The target is a thioesterase domain-containing protein from Alphaproteobacteria.

Target sequence: MDNKKTNTDFLDNGYSIPYPEDPFEMNSGPFYVGEGNNGETIVSLEVTRTQCNSGLVAHGGLLMTLADLAVCHEAIKNLENVRALTVSLTANFLKPADEGTLLKAFPKINHRTKRTAFMEAYILADEEKVFTCTSVIRLISSA

Starting minibinder sequence: SLTEEEKQLMRRLYQQNPDIFSTVFAADPDYGSLSDEAALEAVINEETEEADDAIDAIIDAFFRRYYFGQ

The predicted pose of the binder on its target:
Amino acid sequence: MDNKKTNTDFLDNGYSIPYPEDPFEMNSGPFYVGEGNNGETIVSLEVTRTQCNSGLVAHGGLLMTLADLAVCHEAIKNLENVRALTVSLTANFLKPADEGTLLKAFPKINHRTKRTAFMEAYILADEEKVFTCTSVIRLISSA
Amino acid sequence: SLTEEEKQLMRRLYQQNPDIFSTVFAADPDYGSLSDEAALEAVINEETEEADDAIDAIIDAFFRRYYFGQ
Repeated sequence: MDNKKTNTDFLDNGYSIPYPEDPFEMNSGPFYVGEGNNGETIVSLEVTRTQCNSGLVAHGGLLMTLADLAVCHEAIKNLENVRALTVSLTANFLKPADEGTLLKAFPKINHRTKRTAFMEAYILADEEKVFTCTSVIRLISSA
Repeated sequence: SLTEEEKQLMRRLYQQNPDIFSTVFAADPDYGSLSDEAALEAVINEETEEADDAIDAIIDAFFRRYYFGQ
């Protein structure tokens, strides 16, 4: 039985574009932030042709951008006047994700100090884990 | 607490940039008397405010070097 992902309009289903002013995320995405049934952050998109490598699977750079957005957003979503800047992101590419698949990134805070967040994330392609990462995020207060 | 992967990331950052770590540790009131290697291991394994402050100082130094050329 095939995975029957309808191409649902993310915006009609409670998802939003988190940083519409970000030129790279808008050009490489867009990416859609929403919440799962238990309130967990999910960042999603459906893979398009222009997001693939020559083998028509999601480009490694797309997966890294999705993960970076996910960990940065999770690190600051409950903070006021704070920006997130990635200091390090280490990725493991586990399985390919074909054009047209639904990607979901799930970020998690492992440890937070006053100005640093140690994050991880994984990405599912239609329910299969295709990517994991760890990341160090610098938290910058805006006065 | 940091995962083992995060601890290994910190060790790699130290290997590649020992000057940043040495400068931070030398000035640190809690870790300045240890060797840099012992200080690193303490900082990444401890769950204390002192360790968190040292982490912040290290990451701030990386942030300043890579984003502001300092």

All structures and binding effects here are computed by a model rather than measured.

In what direction, if any, would L2F with I55T move predicted binding? In the starting binder, L2 lies in a loop against target H111 and F118, while I55 on helix 4 touches target T116 and F118.

Result: Sharply downward. The model cannot place this candidate reliably, and the starting design remains the running best. A larger ring may crowd position 2, or polar threonine may weaken the packing at 55.

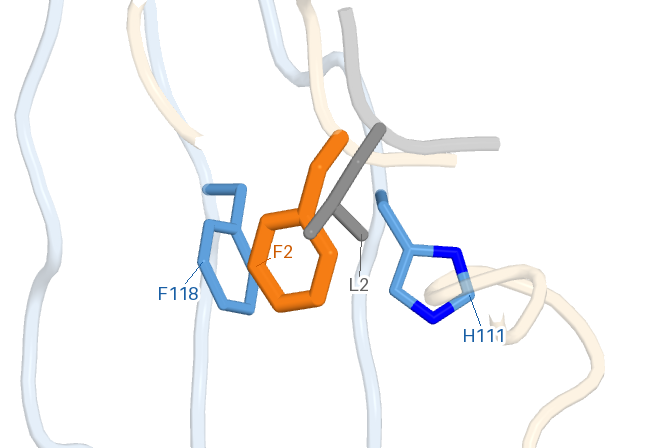
L2F overlaid on the starting pose, with the old side chain gray, the new one orange, and target H111 and F118 blue. These views use one predicted model apiece and draw its polar contacts as dashes; a bond that most other predictions lack is treated as absent in the text.

Can you tell me whether predicted binding gets worse or better with M10F and D60Y? Binder M10 on helix 1 rests on target F118, and D60 on helix 4 forms a salt bridge with target R138.

Result: Much worse, most likely. No dependable pose emerges. Tyrosine cannot supply the charge that pairs with arginine, which is a plausible cause, though neither replacement is tested alone.

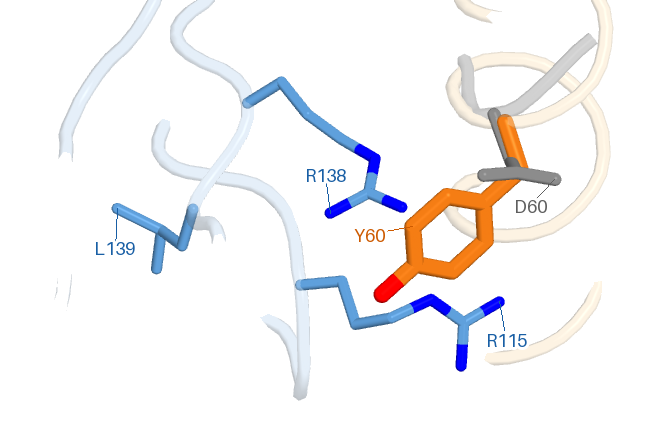
D60Y overlaid on the starting pose, beside target R115, R138 and L139.

Does pairing D60Y with F63Q affect how the binder binds? Both sit on helix 4, where D60 pairs with target R138 and F63 lies against target L85, R138 and I140.

Result: It seems to: predicted binding weakens greatly, and the binder's placement becomes uncertain. Removing both a charge and an aromatic ring probably leaves the patch around target R138 poorly matched.

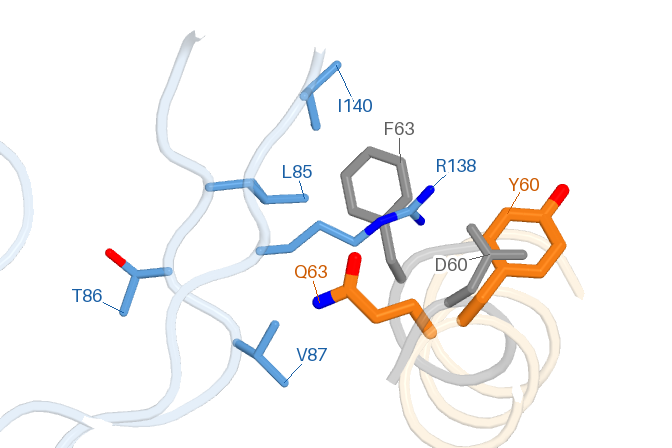
F63Q and D60Y with target L85, T86, V87, R138 and I140.

Would you classify D52L as affinity-enhancing, affinity-reducing or neutral? Binder D52, on helix 4, hydrogen-bonds to target H111 and touches T113.

Result: Strongly affinity-reducing in the prediction, with no convincing pose. Leucine resembles aspartate in shape, but its side chain cannot hydrogen-bond, so this spot appears to need a polar partner.

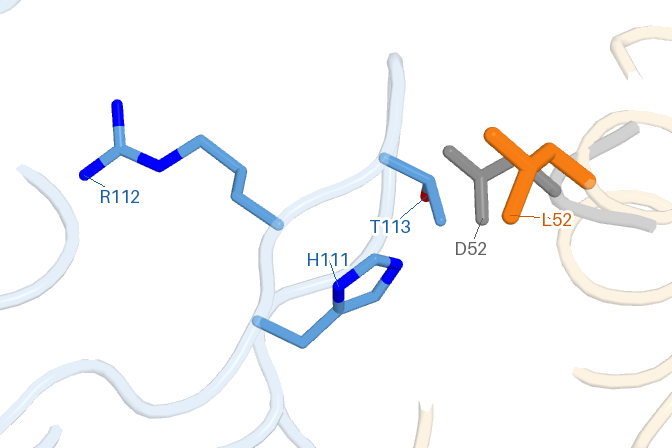
D52L beside target H111, R112 and T113.

Consider M10F with I59M, where binder M10 touches target F118 and I59 on helix 4 sits among target T116, V136 and R138. True or false: this pair would impair recognition?

Result: False; predicted recognition stays about steady, and the pair is not kept. F10 still meets target F118, while M59 shifts to target V87. Elsewhere, binder S1 gains a backbone hydrogen bond to target N110, and binder I55 loses target T116. Gains and losses may roughly cancel.

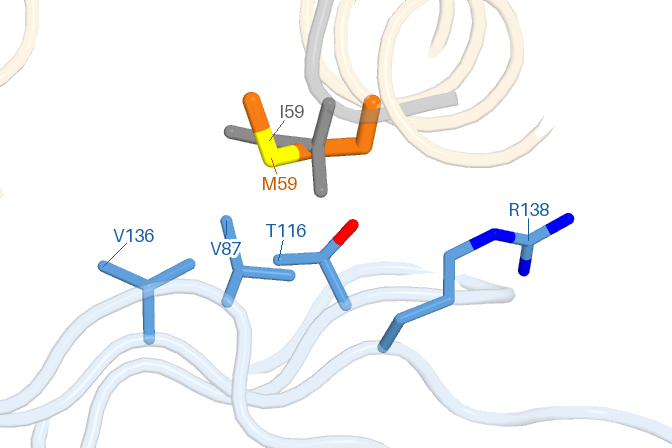
I59M among target V87, T116, V136 and R138.

In what direction, if any, would D56T move predicted binding? D56, on binder helix 4, hydrogen-bonds to the side chains of target T113 and T116 and the backbone of R115 and T116, and also leans on R115.

Result: Steeply downward, leaving no trustworthy pose. Threonine is polar, but one hydroxyl probably cannot stand in for a carboxylate that accepts hydrogen bonds from around this target loop.

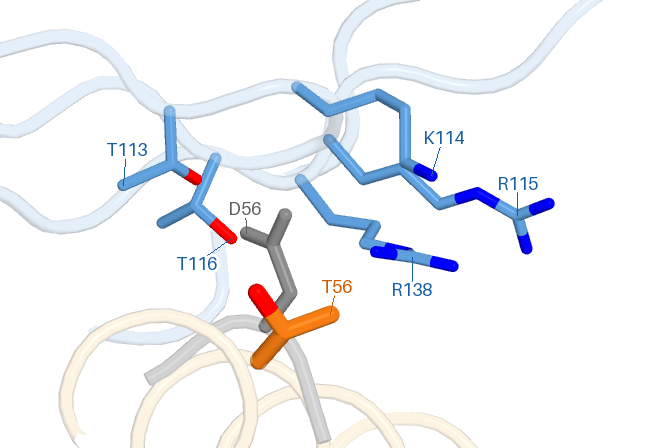
D56T with target T113, K114, R115, T116 and R138.

Does predicted binding get worse or better with S1G and R64D? Binder S1, in the opening loop, only grazes target N110 and H111, and R64 on helix 4 has no lasting target contact.

Result: Most likely neither, so the running best stands. G1 grazes the same residues and D64 finds no steady partner. Even a charge reversal seems to matter little away from the interface.

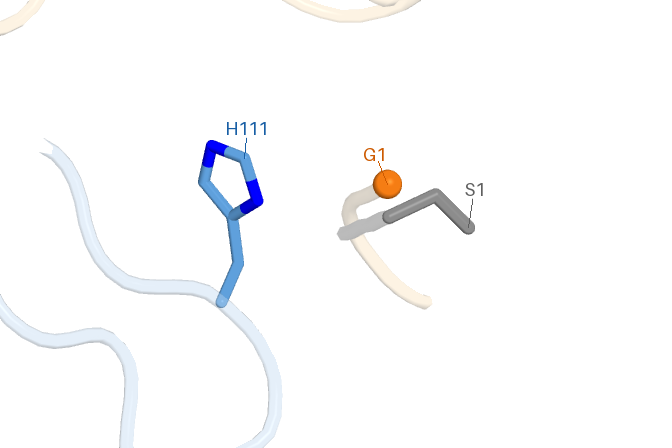
S1G near target H111.

Does D56A affect binding? It replaces the binder aspartate that hydrogen-bonds to target T113, R115 and T116.

Result: It seems to: modelled binding weakens severely, and no reliable pose is found. Alanine is small and suits helices, so the missing carboxylate explains both this and D56T better than crowding does.

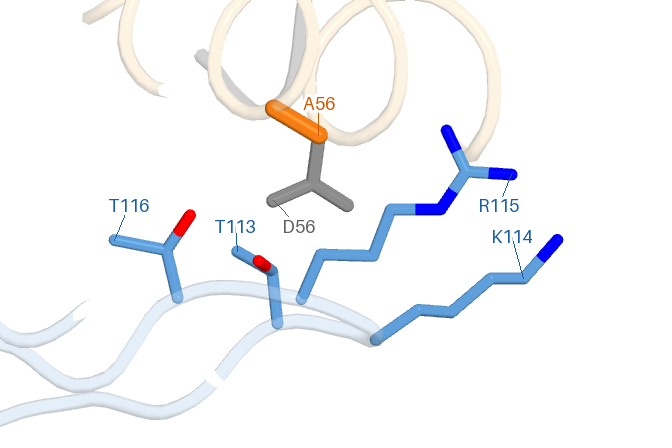
D56A beside target T113, K114, R115 and T116.

Is I55L with D60P affinity-enhancing, affinity-reducing or neutral? On binder helix 4, I55 contacts target T116 and F118, and D60 pairs with target R138.

Result: Heavily affinity-reducing, as computed, with no settled placement. Proline removes the charge and may distort the helix, while the effect of leucine cannot be separated out.

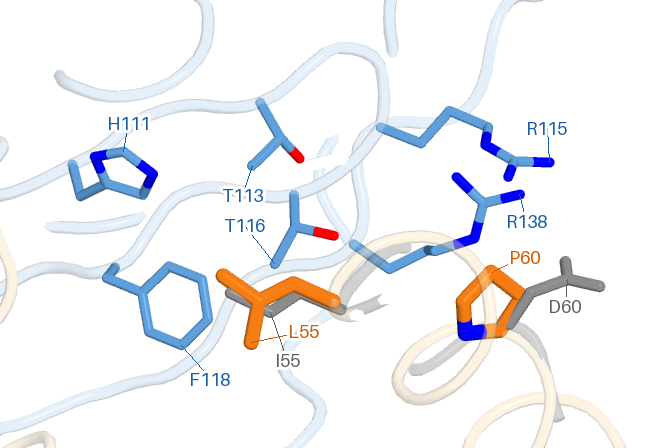
I55L and D60P with target H111, T113, R115, T116, F118 and R138.

Consider S1G with E6N. Binder S1 brushes target N110 and H111, while E6 on helix 1 hydrogen-bonds to target N110 and rests against N110 and F118. True or false: this pair would impair recognition?

Result: False; predicted recognition improves greatly, and this candidate becomes the running best. G1 still makes only glancing contact, while N6 keeps the old contacts and adds a hydrogen bond to target T134. Binder L9 now reaches target T134 and S135, and binder R12 hydrogen-bonds to target T90. A shorter, neutral amide may let helix 1 settle onto the target's strands, although E6N is not tested alone.

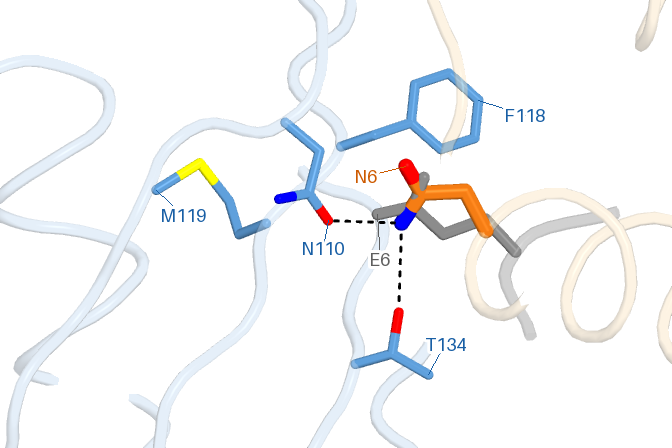
E6N among target N110, F118, M119 and T134.

In what direction, if any, would G1S with N6P move predicted binding? Binder G1 skims target N110 and H111, and N6 hydrogen-bonds to target N110 and T134 while touching F118.

Result: Far downward. P6 still touches target N110 and F118 but makes neither hydrogen bond, and binder E5 ends up near the like-charged target E120. Lost bonds and a disturbed helix could both contribute.

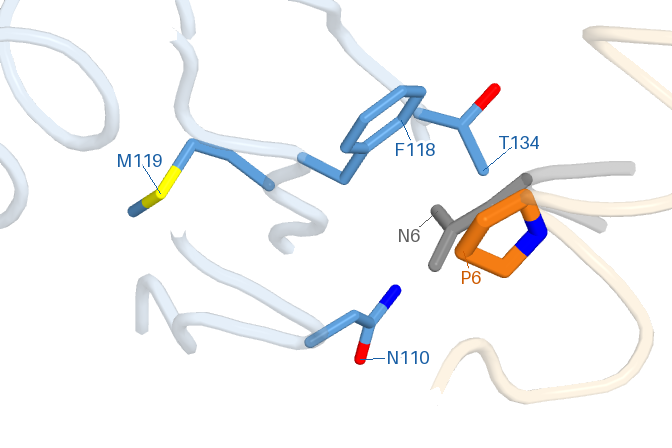
N6P with target N110, F118, M119 and T134.

Can you tell me whether predicted binding gets worse or better with G1T and L9T? Binder G1 hardly meets target N110 and H111, while L9 on helix 1 covers target S88, T134, S135 and V136.

Result: Most likely neither, and the pair is set aside. T1 makes a backbone-to-backbone hydrogen bond with target N110, while T9 only brushes target S88, T134 and V136. The new bond may offset the lost packing, or that packing may be worth little.

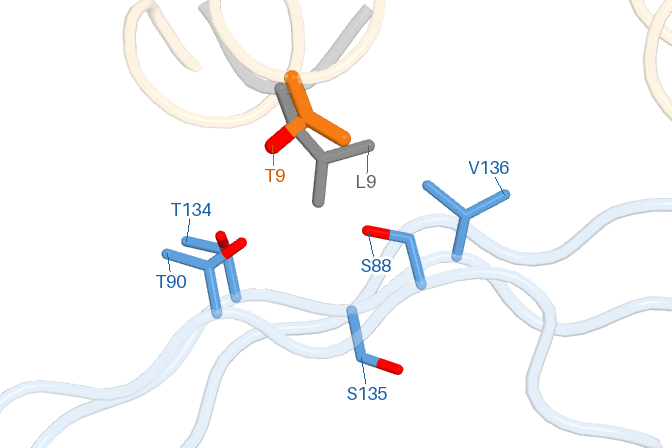
L9T over target S88, T90, T134, S135 and V136.

Do N6E and M10L together affect binding? On binder helix 1, N6 hydrogen-bonds to target N110 and T134, and both N6 and M10 touch target F118.

Result: They seem to: predicted binding weakens greatly. L10 keeps its contact, but E6 loses the bond to target T134 and sits near target E120, while binder L9 slips off target T134 and S135. Repulsion between the glutamates is a reasonable inference, though M10L may share the blame.

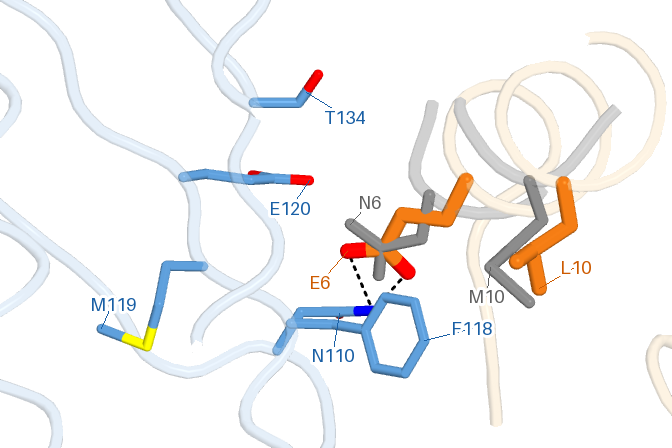
N6E and M10L with target N110, F118, M119, E120 and T134.

How would you classify D52T with D60E: affinity-enhancing, affinity-reducing or neutral? Binder D52 hydrogen-bonds to target H111 and touches T113, and D60 now forms salt bridges with target R115 and R138.

Result: Strongly affinity-reducing in the model, which finds no secure pose. Polarity at 52 and charge at 60 both survive, so reach, shape or the lost charge at 52 may be what matters.

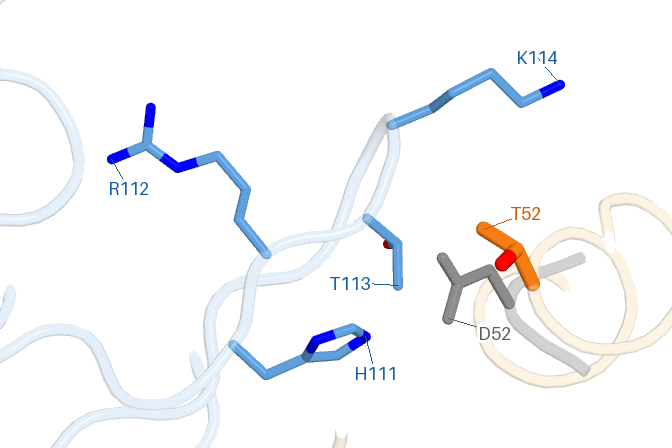
D52T beside target H111, R112, T113 and K114.

Consider L9D, which replaces the binder leucine lying across target S88, T134, S135 and V136. True or false: it would impair recognition?

Result: False; predicted recognition improves by a wide margin, and L9D joins the running best. D9 hydrogen-bonds to target T134 and still touches V136, while binder N6 gains a bond to the backbone of target M119. This hydroxyl-rich patch seems to reward a well-placed acceptor, which leucine lacks and threonine apparently fails to deliver.

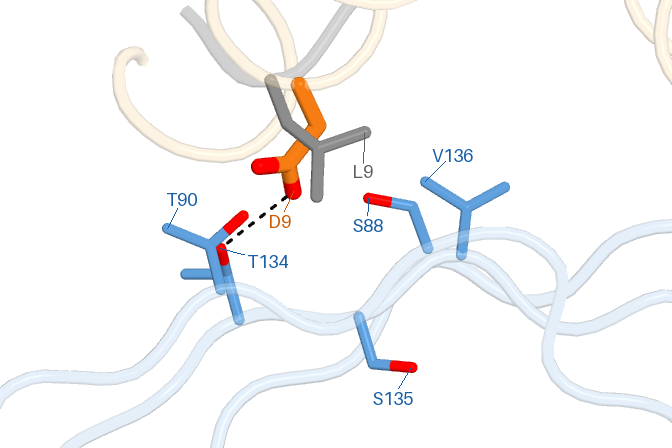
L9D over target S88, T90, T134, S135 and V136.

In what direction, if any, would T3N with D56W move predicted binding? T3, in the binder's opening loop, touches target N110, and D56 hydrogen-bonds to target T113, T116 and the backbone of K114 and R115.

Result: Sharply downward, without a credible pose. Bulky tryptophan is unlikely to reproduce aspartate's bonds, which fits the other replacements at 56. The part played by T3N is unknown.

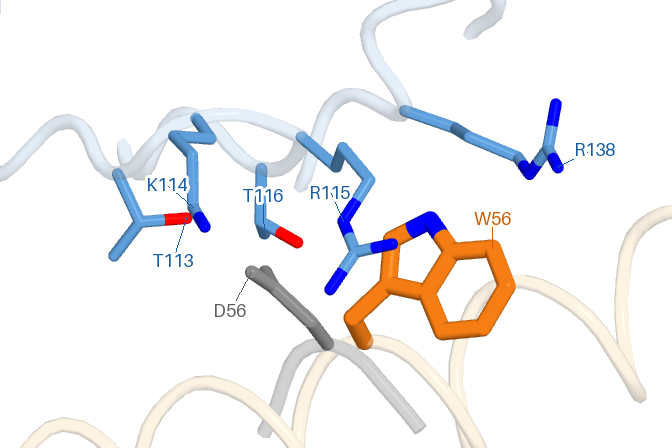
D56W with target T113, K114, R115, T116 and R138.

Does predicted binding get worse or better with N6Y and D52H? Binder N6 hydrogen-bonds to target N110 and the M119 backbone and touches F118, while D52 bonds to target H111 and touches T113.

Result: Worse, most likely. Y6 lies against target H111 and F118 without asparagine's hydrogen bonds, and binder L2 and T3 lose target F118 and N110, respectively. H52 keeps the bond to target H111, perhaps explaining why a pose survives here but not in the candidates with leucine or threonine at 52.

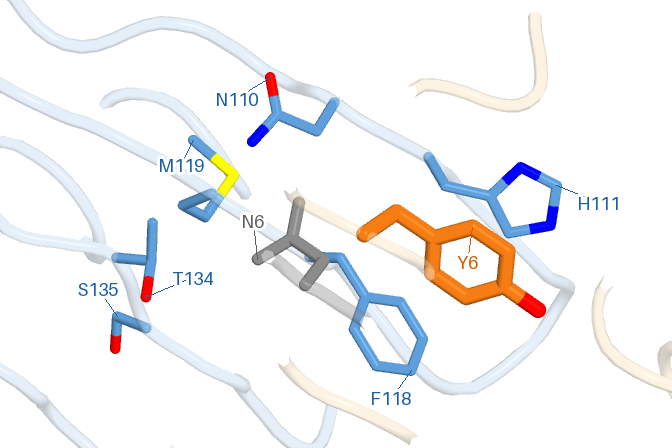
N6Y among target N110, H111, F118, M119, T134 and S135.

Do F62V and Y66Q together affect binding? Near the end of binder helix 4, F62 touches target V87 and Y66 touches target L85.

Result: They seem to: predicted binding improves, and both enter the running best. V62 keeps the contact with target V87, while Q66 rests on V87 and hydrogen-bonds to its backbone. An amide may suit this strand's available backbone, and valine may make room, but the credit belongs to the pair.

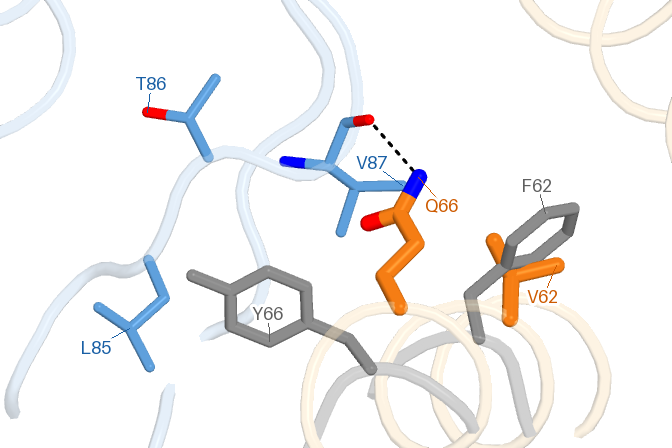
Y66Q and F62V beside target L85, T86 and V87.

Would you call T3Y with N6M affinity-enhancing, affinity-reducing or neutral? Binder T3 touches target N110, and N6 bonds to target N110 and the M119 backbone while resting on F118.

Result: Affinity-reducing, as predicted, so the running best stands. Y3 has no stable target contact, and M6 meets target H111 and F118 without hydrogen bonds. As with tyrosine, packing at position 6 seems a poor substitute for the amide, though either replacement could contribute.

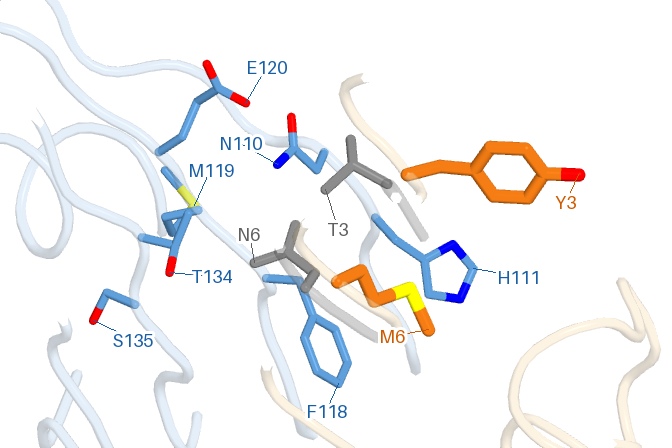
N6M and T3Y with target N110, H111, F118, M119, E120, T134 and S135.

The best design overall carries S1G, E6N, L9D, F62V and Y66Q. Its interface is modelled with confidence, and its predicted binding is far better than that of the start.

Final sequence: GLTEENKQDMRRLYQQNPDIFSTVFAADPDYGSLSDEAALEAVINEETEEADDAIDAIIDAVFRRQYFGQ

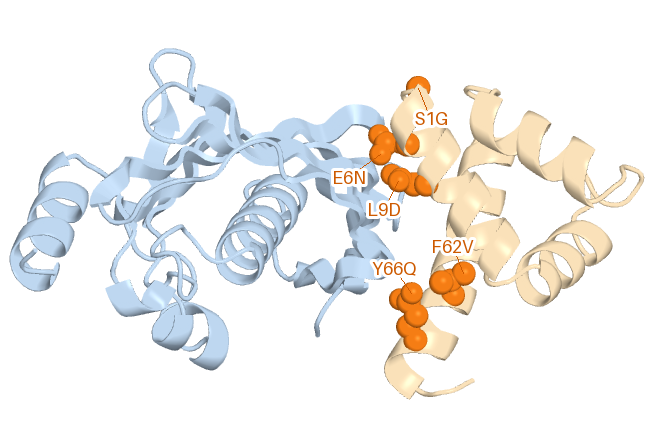
The whole final complex, with the target pale blue, the binder pale orange and the side chains that differ from the start as orange spheres.

What, then, does this target want from a binder? On helix 4, the predictions favor acidic residues facing the target stretch from H111 to T116 and nearby R138. The clearest cases are binder D56, which bonds to the target loop's side chains and backbone, and D52, which bonds to target H111. Binder D60 pairs with target R115 and R138, though it is only ever replaced alongside another residue.

Around these, the favored design keeps hydrophobic side chains: binder L2, M10 and I55 around target F118, I59 on target V136, and F63 on target L85 and I140. Along the target's strands, the predictions favor compact hydrogen-bonding groups: asparagine at binder position 6 for target N110 and M119, aspartate at 9 for target T134, and glutamine at 66, together with valine at 62, for target V87.

The predictions argue against giving up aspartate at 52, 56 or 60, placing proline in the contacting helices, or putting glutamate or a large hydrophobic residue at position 6. Binder positions 1 and 64 appear to leave more freedom.